# Designing a minibinder against ribonuclease VapC

The target is the ribonuclease VapC from Pseudomonadota, possibly a single domain of it: MRALLDINVLIALHDGDHVHHQRAALWFESNIVHGWASCPLTQNGCLRIMSQPGYSSPQPLAVLVSMLHGSTTTAFHMLWSDDISLLDAKYFHHTHMHSHGQLTDLYLLALAVKNGGRLVSFDQRIPLSAVHGARAEHLVKL

The starting design is a minibinder of 94 residues: SSSSAFEERIRRGLRAAREALERVAAEAEDDDDDDDEALAPRMARPARKLLAEFLAELLPLGASASEIEIVIELFDFMLFLYYMIFRFRRRRRR

Predicted complex (target, then binder):
């Protein structure tokens, strides 16, 4: 299954000094044959965080855009449209959504389920039951 | 060749290429010369050598022409990605 990298995994992959870079890079090279994905939400989030003055090693935005454009311009990458809403009961079981800190990951999990892929995340506690149709195979915990 | 044997060999080859490129990048970081243009050829050479060795392993397994093209494209993509990552690391050291 094609792998959608959450924002933090995408950052960890693209920052060689990131504390989790080795975990992200090792997983990515082991799984690139199955392809990977990003969406506008993950791309924009990656650029916003890595360009902040408070980031550990901020880069000019144009440099980050060039890097991410290069890494997403390949036959092994697919752009998935951000075409679902957290408000939609078709995709979410809202009474199982207990943490405001996991809302983005729940959205990304549902997007991955919709596209027949899987979400890759460092978060060990994403509740599969909050997303309709989500199974263990749809979530990779690094 | 079976797809699982083919995928396993790709994974091994990509890991070896990454490890070789990290070694070259680490050696370049210890160098007082900050010339980014010198980094790309130094990283490409060991990756091309590993790709050639890996392709030679695929021939006994009966890899198709399209499977060989996929391997070359994967290695080219991973080389570009690691070059960009390690190039940004060097610039951040200063």

Every structure and outcome described here is computed, not measured. The starting design is helical, and the predictions give it no settled position on VapC. It serves as the first working design, the best so far, from which each variant is made and against which it is judged. Replacements are always in the binder.

1. Y82E/R92Q is predicted to be deleterious. These replacements in helix 3 trade an aromatic ring for an acid and remove a positive charge. Neither design has a reliable placement on the target, so contacts cannot explain the loss.

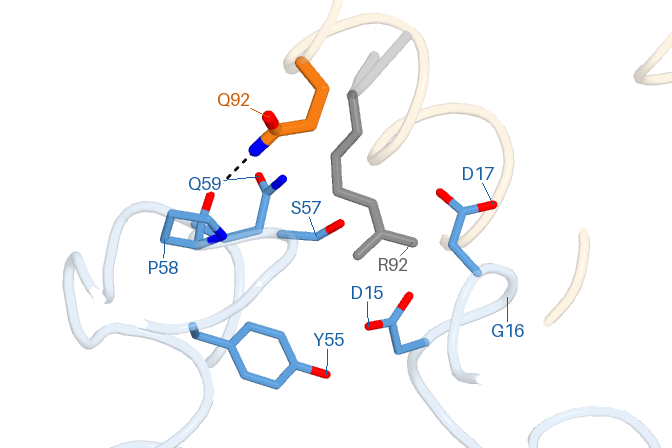
R92Q near target D15, D17, S57 and Q59, with the old side chain gray, the new one orange and target residues blue. Dashes in these pictures mark polar contacts in a single prediction; the discussion ignores those that don't recur across predictions.

2. E7L, in helix 1, is predicted to be neutral. A hydrophobic side chain takes the place of an acid, but the binder's position remains uncertain, and the starting design stays.

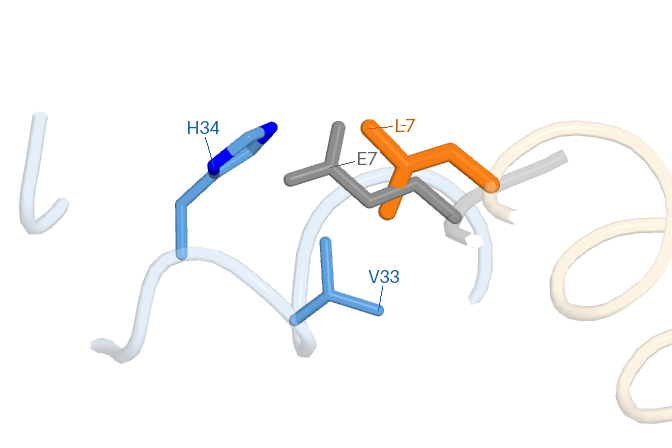
E7L near target V33 and H34.

3. For L14V/R89H, the prediction is deleterious. Helix 1 receives a shorter, branched side chain, and helix 3 exchanges a long cation for a mostly uncharged ring. With no dependable pose before or after, the cause stays open.

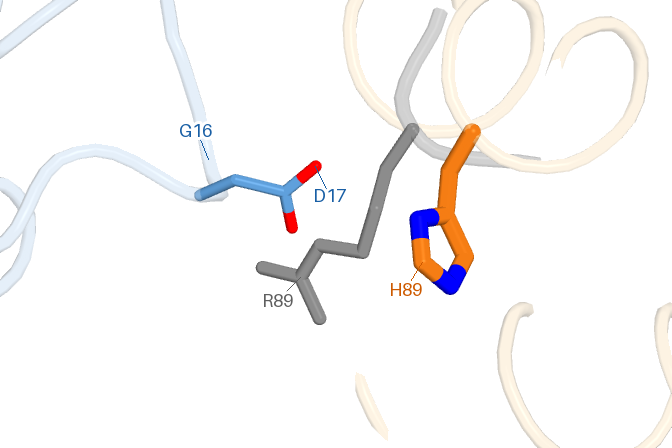
R89H near target G16 and D17.

4. I70R, in helix 3, is predicted to be strongly beneficial and becomes the working design. The binder now has a well-defined position, with R70 hydrogen-bonding to the backbone of target V33 and lying against target F76. Isoleucine's side chain cannot donate a hydrogen bond, whereas arginine offers both a polar tip and a long stem for packing. That combination may anchor the helix.

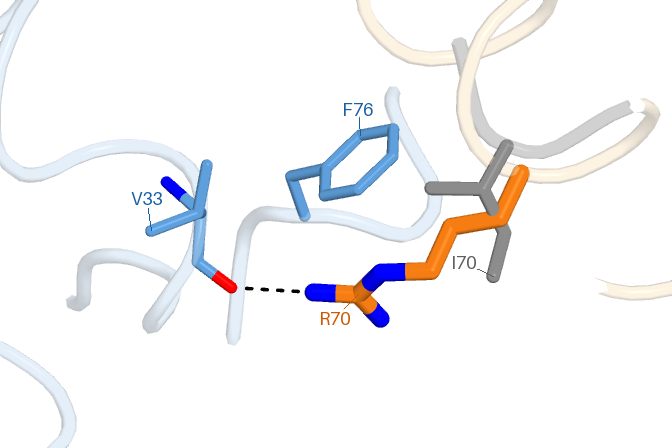
I70R near target V33 and F76.

5. F80E, also in helix 3, is neutral in the predictions and is not kept. The ring rests on target G70, while the glutamate finds no lasting partner. Elsewhere, binder Y82 gains a hydrogen bond to target E29. Either the ring contributes little or the new bond offsets its loss.

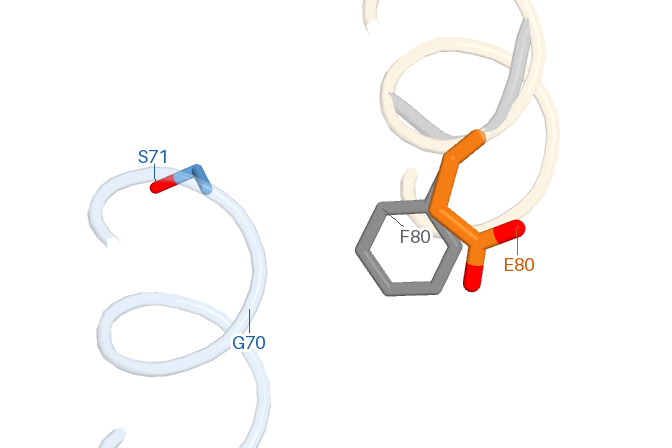
F80E near target G70 and S71.

6. F77A/M78F is predicted to be strongly deleterious. In the middle of helix 3, binder F77 nestles among target F28, I32, S71, T74 and F76, and binder M78 meets target F28, E29 and I32. The variant loses its defined placement altogether. Removing one ring and adding another next door probably spoils the fit to this largely hydrophobic patch, though the two effects are not separated here.

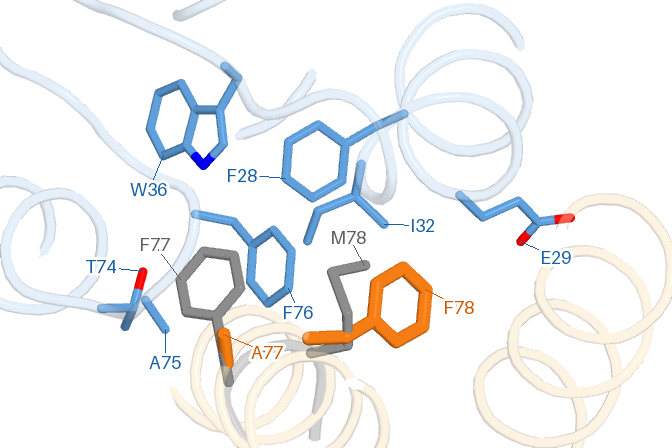
F77A/M78F near target F28, E29, I32 and F76.

7. R91A/R92S, at the end of helix 3, is predicted to be beneficial, and both replacements are carried forward. Binder R91 has no regular partner, while R92 forms salt bridges with target D15 and D17 and touches target S57. Afterwards, S92 lies against target Q59, A91 grazes it, and binder Y82 gains a hydrogen bond to target E29. The design improves despite losing salt bridges, perhaps because smaller, uncharged side chains let the helix settle better.

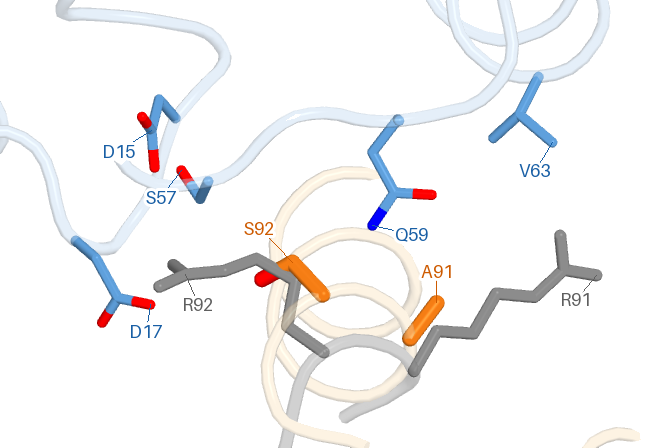
R91A/R92S near target D15, D17, S57 and Q59.

8. Although chemically conservative, E73D/M78L is predicted to be strongly deleterious. Binder position 73 touches target F76 with either acid. Leucine at 78 keeps methionine's contact with target F28 but not those with E29 and I32, and the bond from binder Y82 to target E29 disappears. The contacts suggest that methionine's reach matters, although the shorter acid may share the blame.

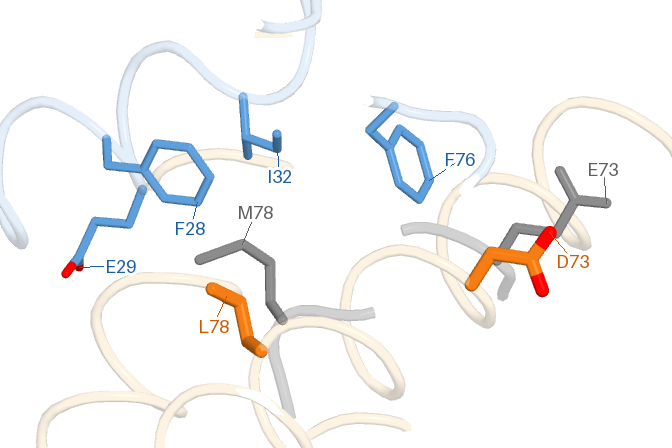
E73D/M78L near target F28, E29, I32 and F76.

9. The predicted effect of F88L, late in helix 3, is neutral, and the working design keeps F88. Both side chains contact target M67, with leucine touching target Q59 instead of V63. Binder I85 gains contact with target H14, while binder R89 loses its salt bridge to target D17. This site seems to accommodate a smaller hydrophobic residue through local rearrangement.

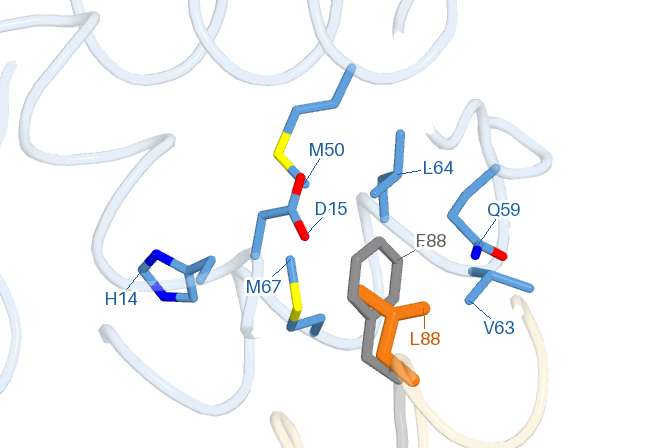
F88L near target H14, Q59, V63 and M67.

10. R15N/L74I is predicted to be severely deleterious. In the working design, R15 of helix 1 makes a backbone hydrogen bond to target E29, and L74 of helix 3 sits against target I32 and F76. The variant has no reliable pose. Asparagine could in principle keep a backbone bond, so isoleucine's different branching is a plausible cause, but neither replacement is tested alone.

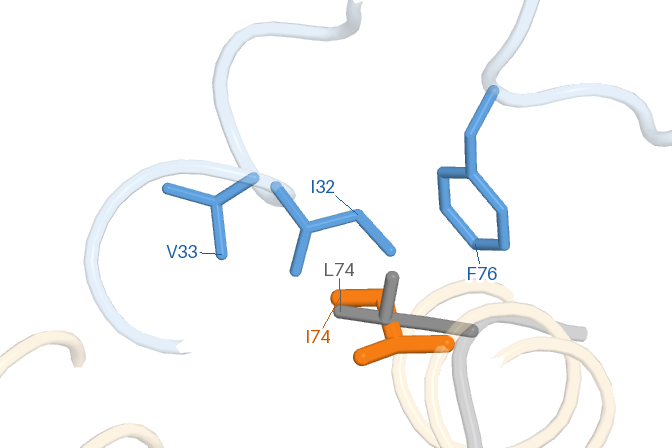
L74I near target I32, V33 and F76.

11. A single replacement, L14E, is predicted to be strongly deleterious. Binder L14 lies against target E29, and with glutamate there the binder no longer holds a clear position. Placing one negative charge beside another, while giving up hydrophobic packing, is the likely problem.

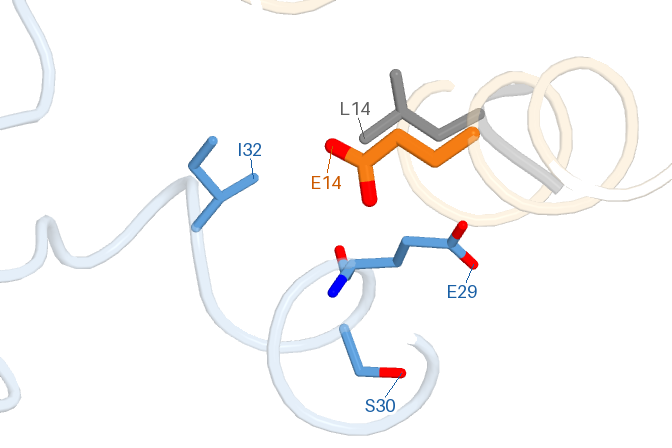
L14E near target E29, S30 and I32.

12. For R18K/L74G, the prediction is strongly deleterious. Binder R18, in helix 1, lies along target E29 and forms a salt bridge with it, while binder L74 covers target I32 and F76. The variant cannot be placed with confidence. Lysine keeps the charge but changes the bonding geometry, and glycine removes a side chain and tends to loosen helices, so either could contribute.

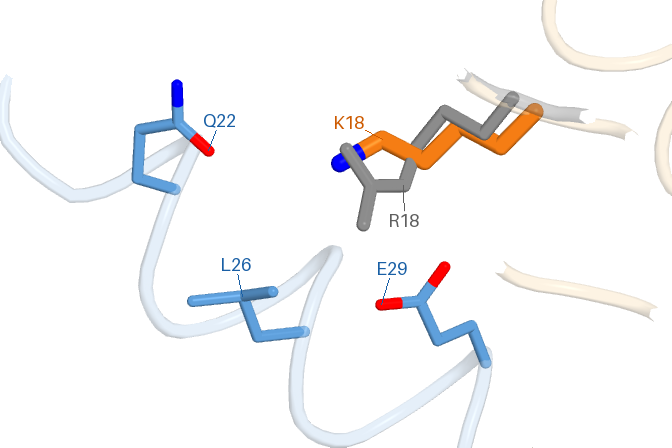
R18K near target Q22, L26 and E29.

13. R11V/M84Q is predicted to be beneficial and becomes the working design. In helix 1, valine keeps the contact with target S30 but gives up arginine's hydrogen bond to its backbone. In helix 3, glutamine preserves methionine's packing against target M67 and adds hydrogen bonds to that residue's backbone and to target S71. Binder L81 also reaches target L13. The new bonds offer a likely explanation, though valine may contribute too.

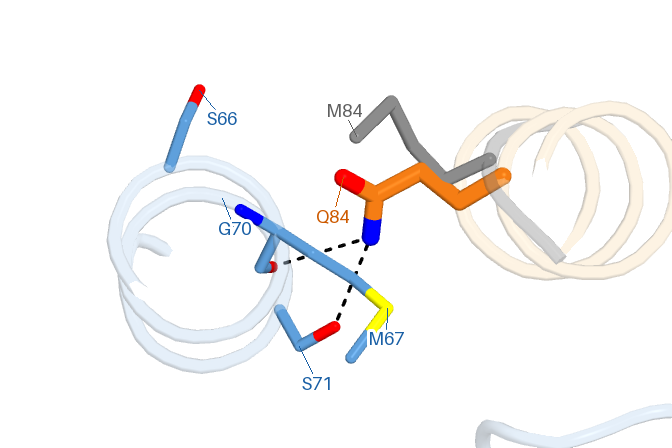
M84Q near target S66, M67, G70 and S71.

14. On its own, M78F is predicted to be deleterious. The ring still meets target F28 and E29 but misses I32. Binder R15 gains packing against target E29, yet binder Y82 loses its bond to that residue and binder L81 leaves target L13. A rigid ring apparently fits less well than flexible methionine and disturbs its neighbours.

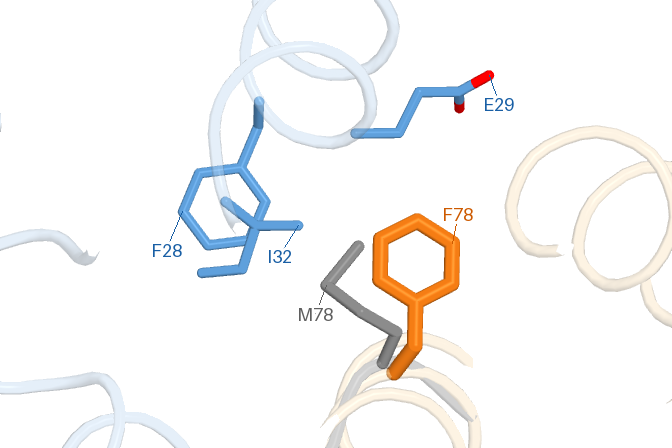
M78F near target F28, E29 and I32.

15. M78F/F80E is strongly deleterious in the predictions. Here F78 keeps contact with target F28, E29 and I32, while E80 only brushes target G70, where the old ring rests. Binder R15 gains packing and a salt bridge with target E29. However, the L81 and Y82 contacts are lost as in variant 14, along with the bond from binder Q84 to the backbone of target M67. F80E, neutral in an earlier design, may become costly once its surroundings change.

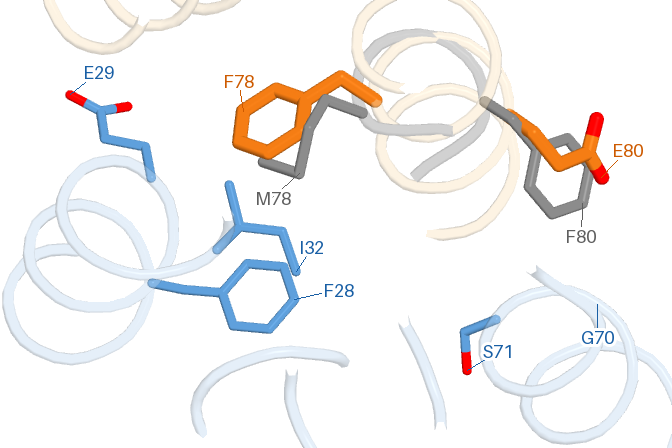
M78F/F80E near target F28, E29, I32 and G70.

16. R42N/F77A is predicted to be strongly deleterious. Position 42, in helix 2, has no steady contact with VapC in either form. Binder F77 touches target F28, I32, S71 and T74, of which alanine keeps only T74. Binder Q84 also loses its hydrogen bonds, although binder L81 gains contact with target H14. The missing ring is the likelier cause, but an effect of R42N on the fold cannot be excluded.

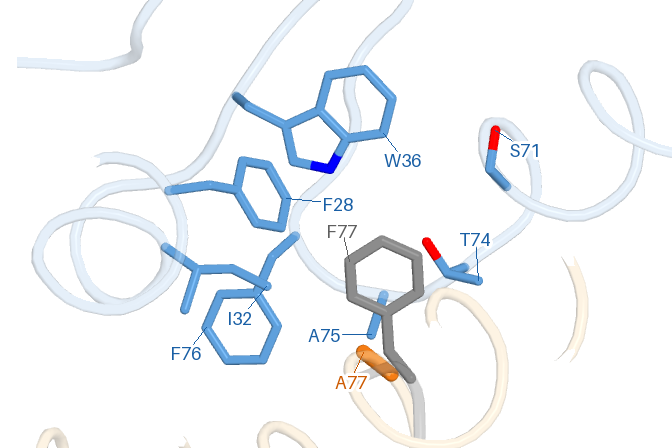
F77A near target F28, I32, S71 and T74.

17. With A26D/L81V the predicted outcome is neutral, and the pair is not adopted. Position 26, in helix 1, makes no lasting target contact before or after. The shorter valine lets go of target L13 and F28, binder R89 loses contact with target D17, and binder F77 picks up target F76. The packing supplied by L81 appears dispensable in this setting.

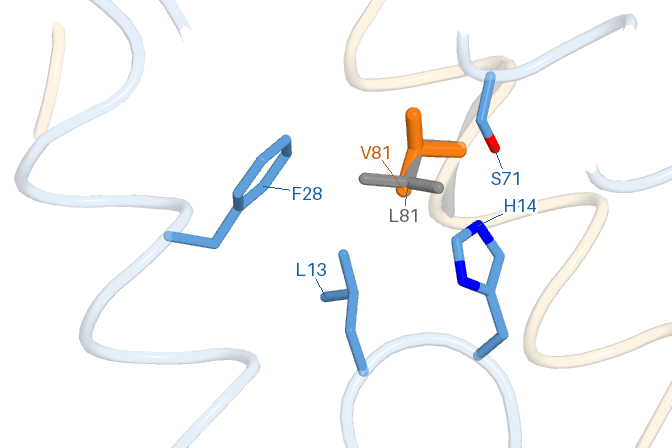
L81V near target L13, H14 and F28.

18. I10V/Q84G is predicted to be strongly deleterious. In helix 1, valine retains isoleucine's contact with target V33. Glycine at 84 scarcely reaches target M67 and loses glutamine's hydrogen bonds to target M67 and S71. Those losses, together with a more flexible helix, probably explain the result, though Q84G is not isolated.

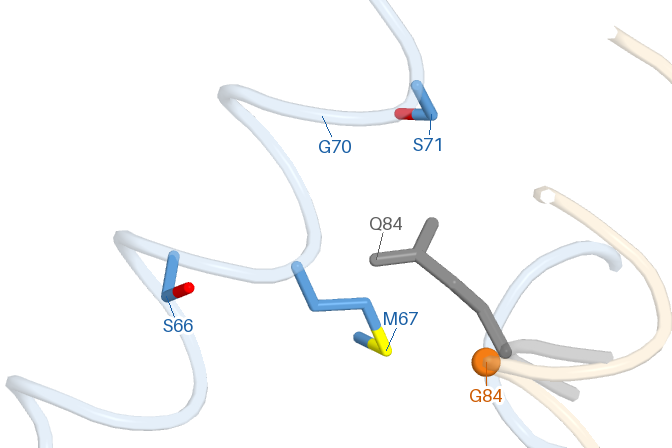
Q84G near target S66, M67, G70 and S71.

The best design is variant 13, which carries R11V/I70R/M84Q/R91A/R92S and is predicted to be far better than the start, with a confidently modelled interface: SSSSAFEERIVRGLRAAREALERVAAEAEDDDDDDDEALAPRMARPARKLLAEFLAELLPLGASASEIERVIELFDFMLFLYYQIFRFRRASRR

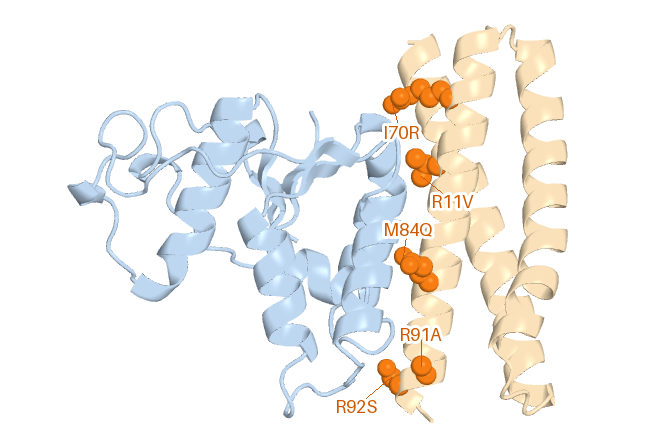
The whole final complex, with the target pale blue, the binder pale orange and side chains that differ from the start as orange spheres.

The predictions favor a binder that lays helix 3 across the hydrophobic patch formed by target F28, I32 and F76. Arginine at binder position 70, reaching the backbone of target V33, is the clearest single gain. Beside it, the favored core is leucine at 74, a large aromatic at 77 and flexible methionine at 78, although only 78 is tested alone. Further along, the predictions favor glutamine at 84, bonding to target M67 and S71, and small uncharged residues at 91 and 92, all on the evidence of paired replacements. Position 88 accepts phenylalanine or leucine, and 81 appears to tolerate valine.

Helix 1 supports this core, with binder positions 7, 10 and 11 against target V33 or S30. Binder L14, R15 and R18 join Y82 around target E29, offering it packing, hydrogen bonds and a positive charge. The predictions argue against an acid at 14 or phenylalanine at 78, especially with an acid at 80. They also disfavor variants that strip the side chains from 74, 77 or 84, and suggest caution with even conservative replacements in the hydrophobic core.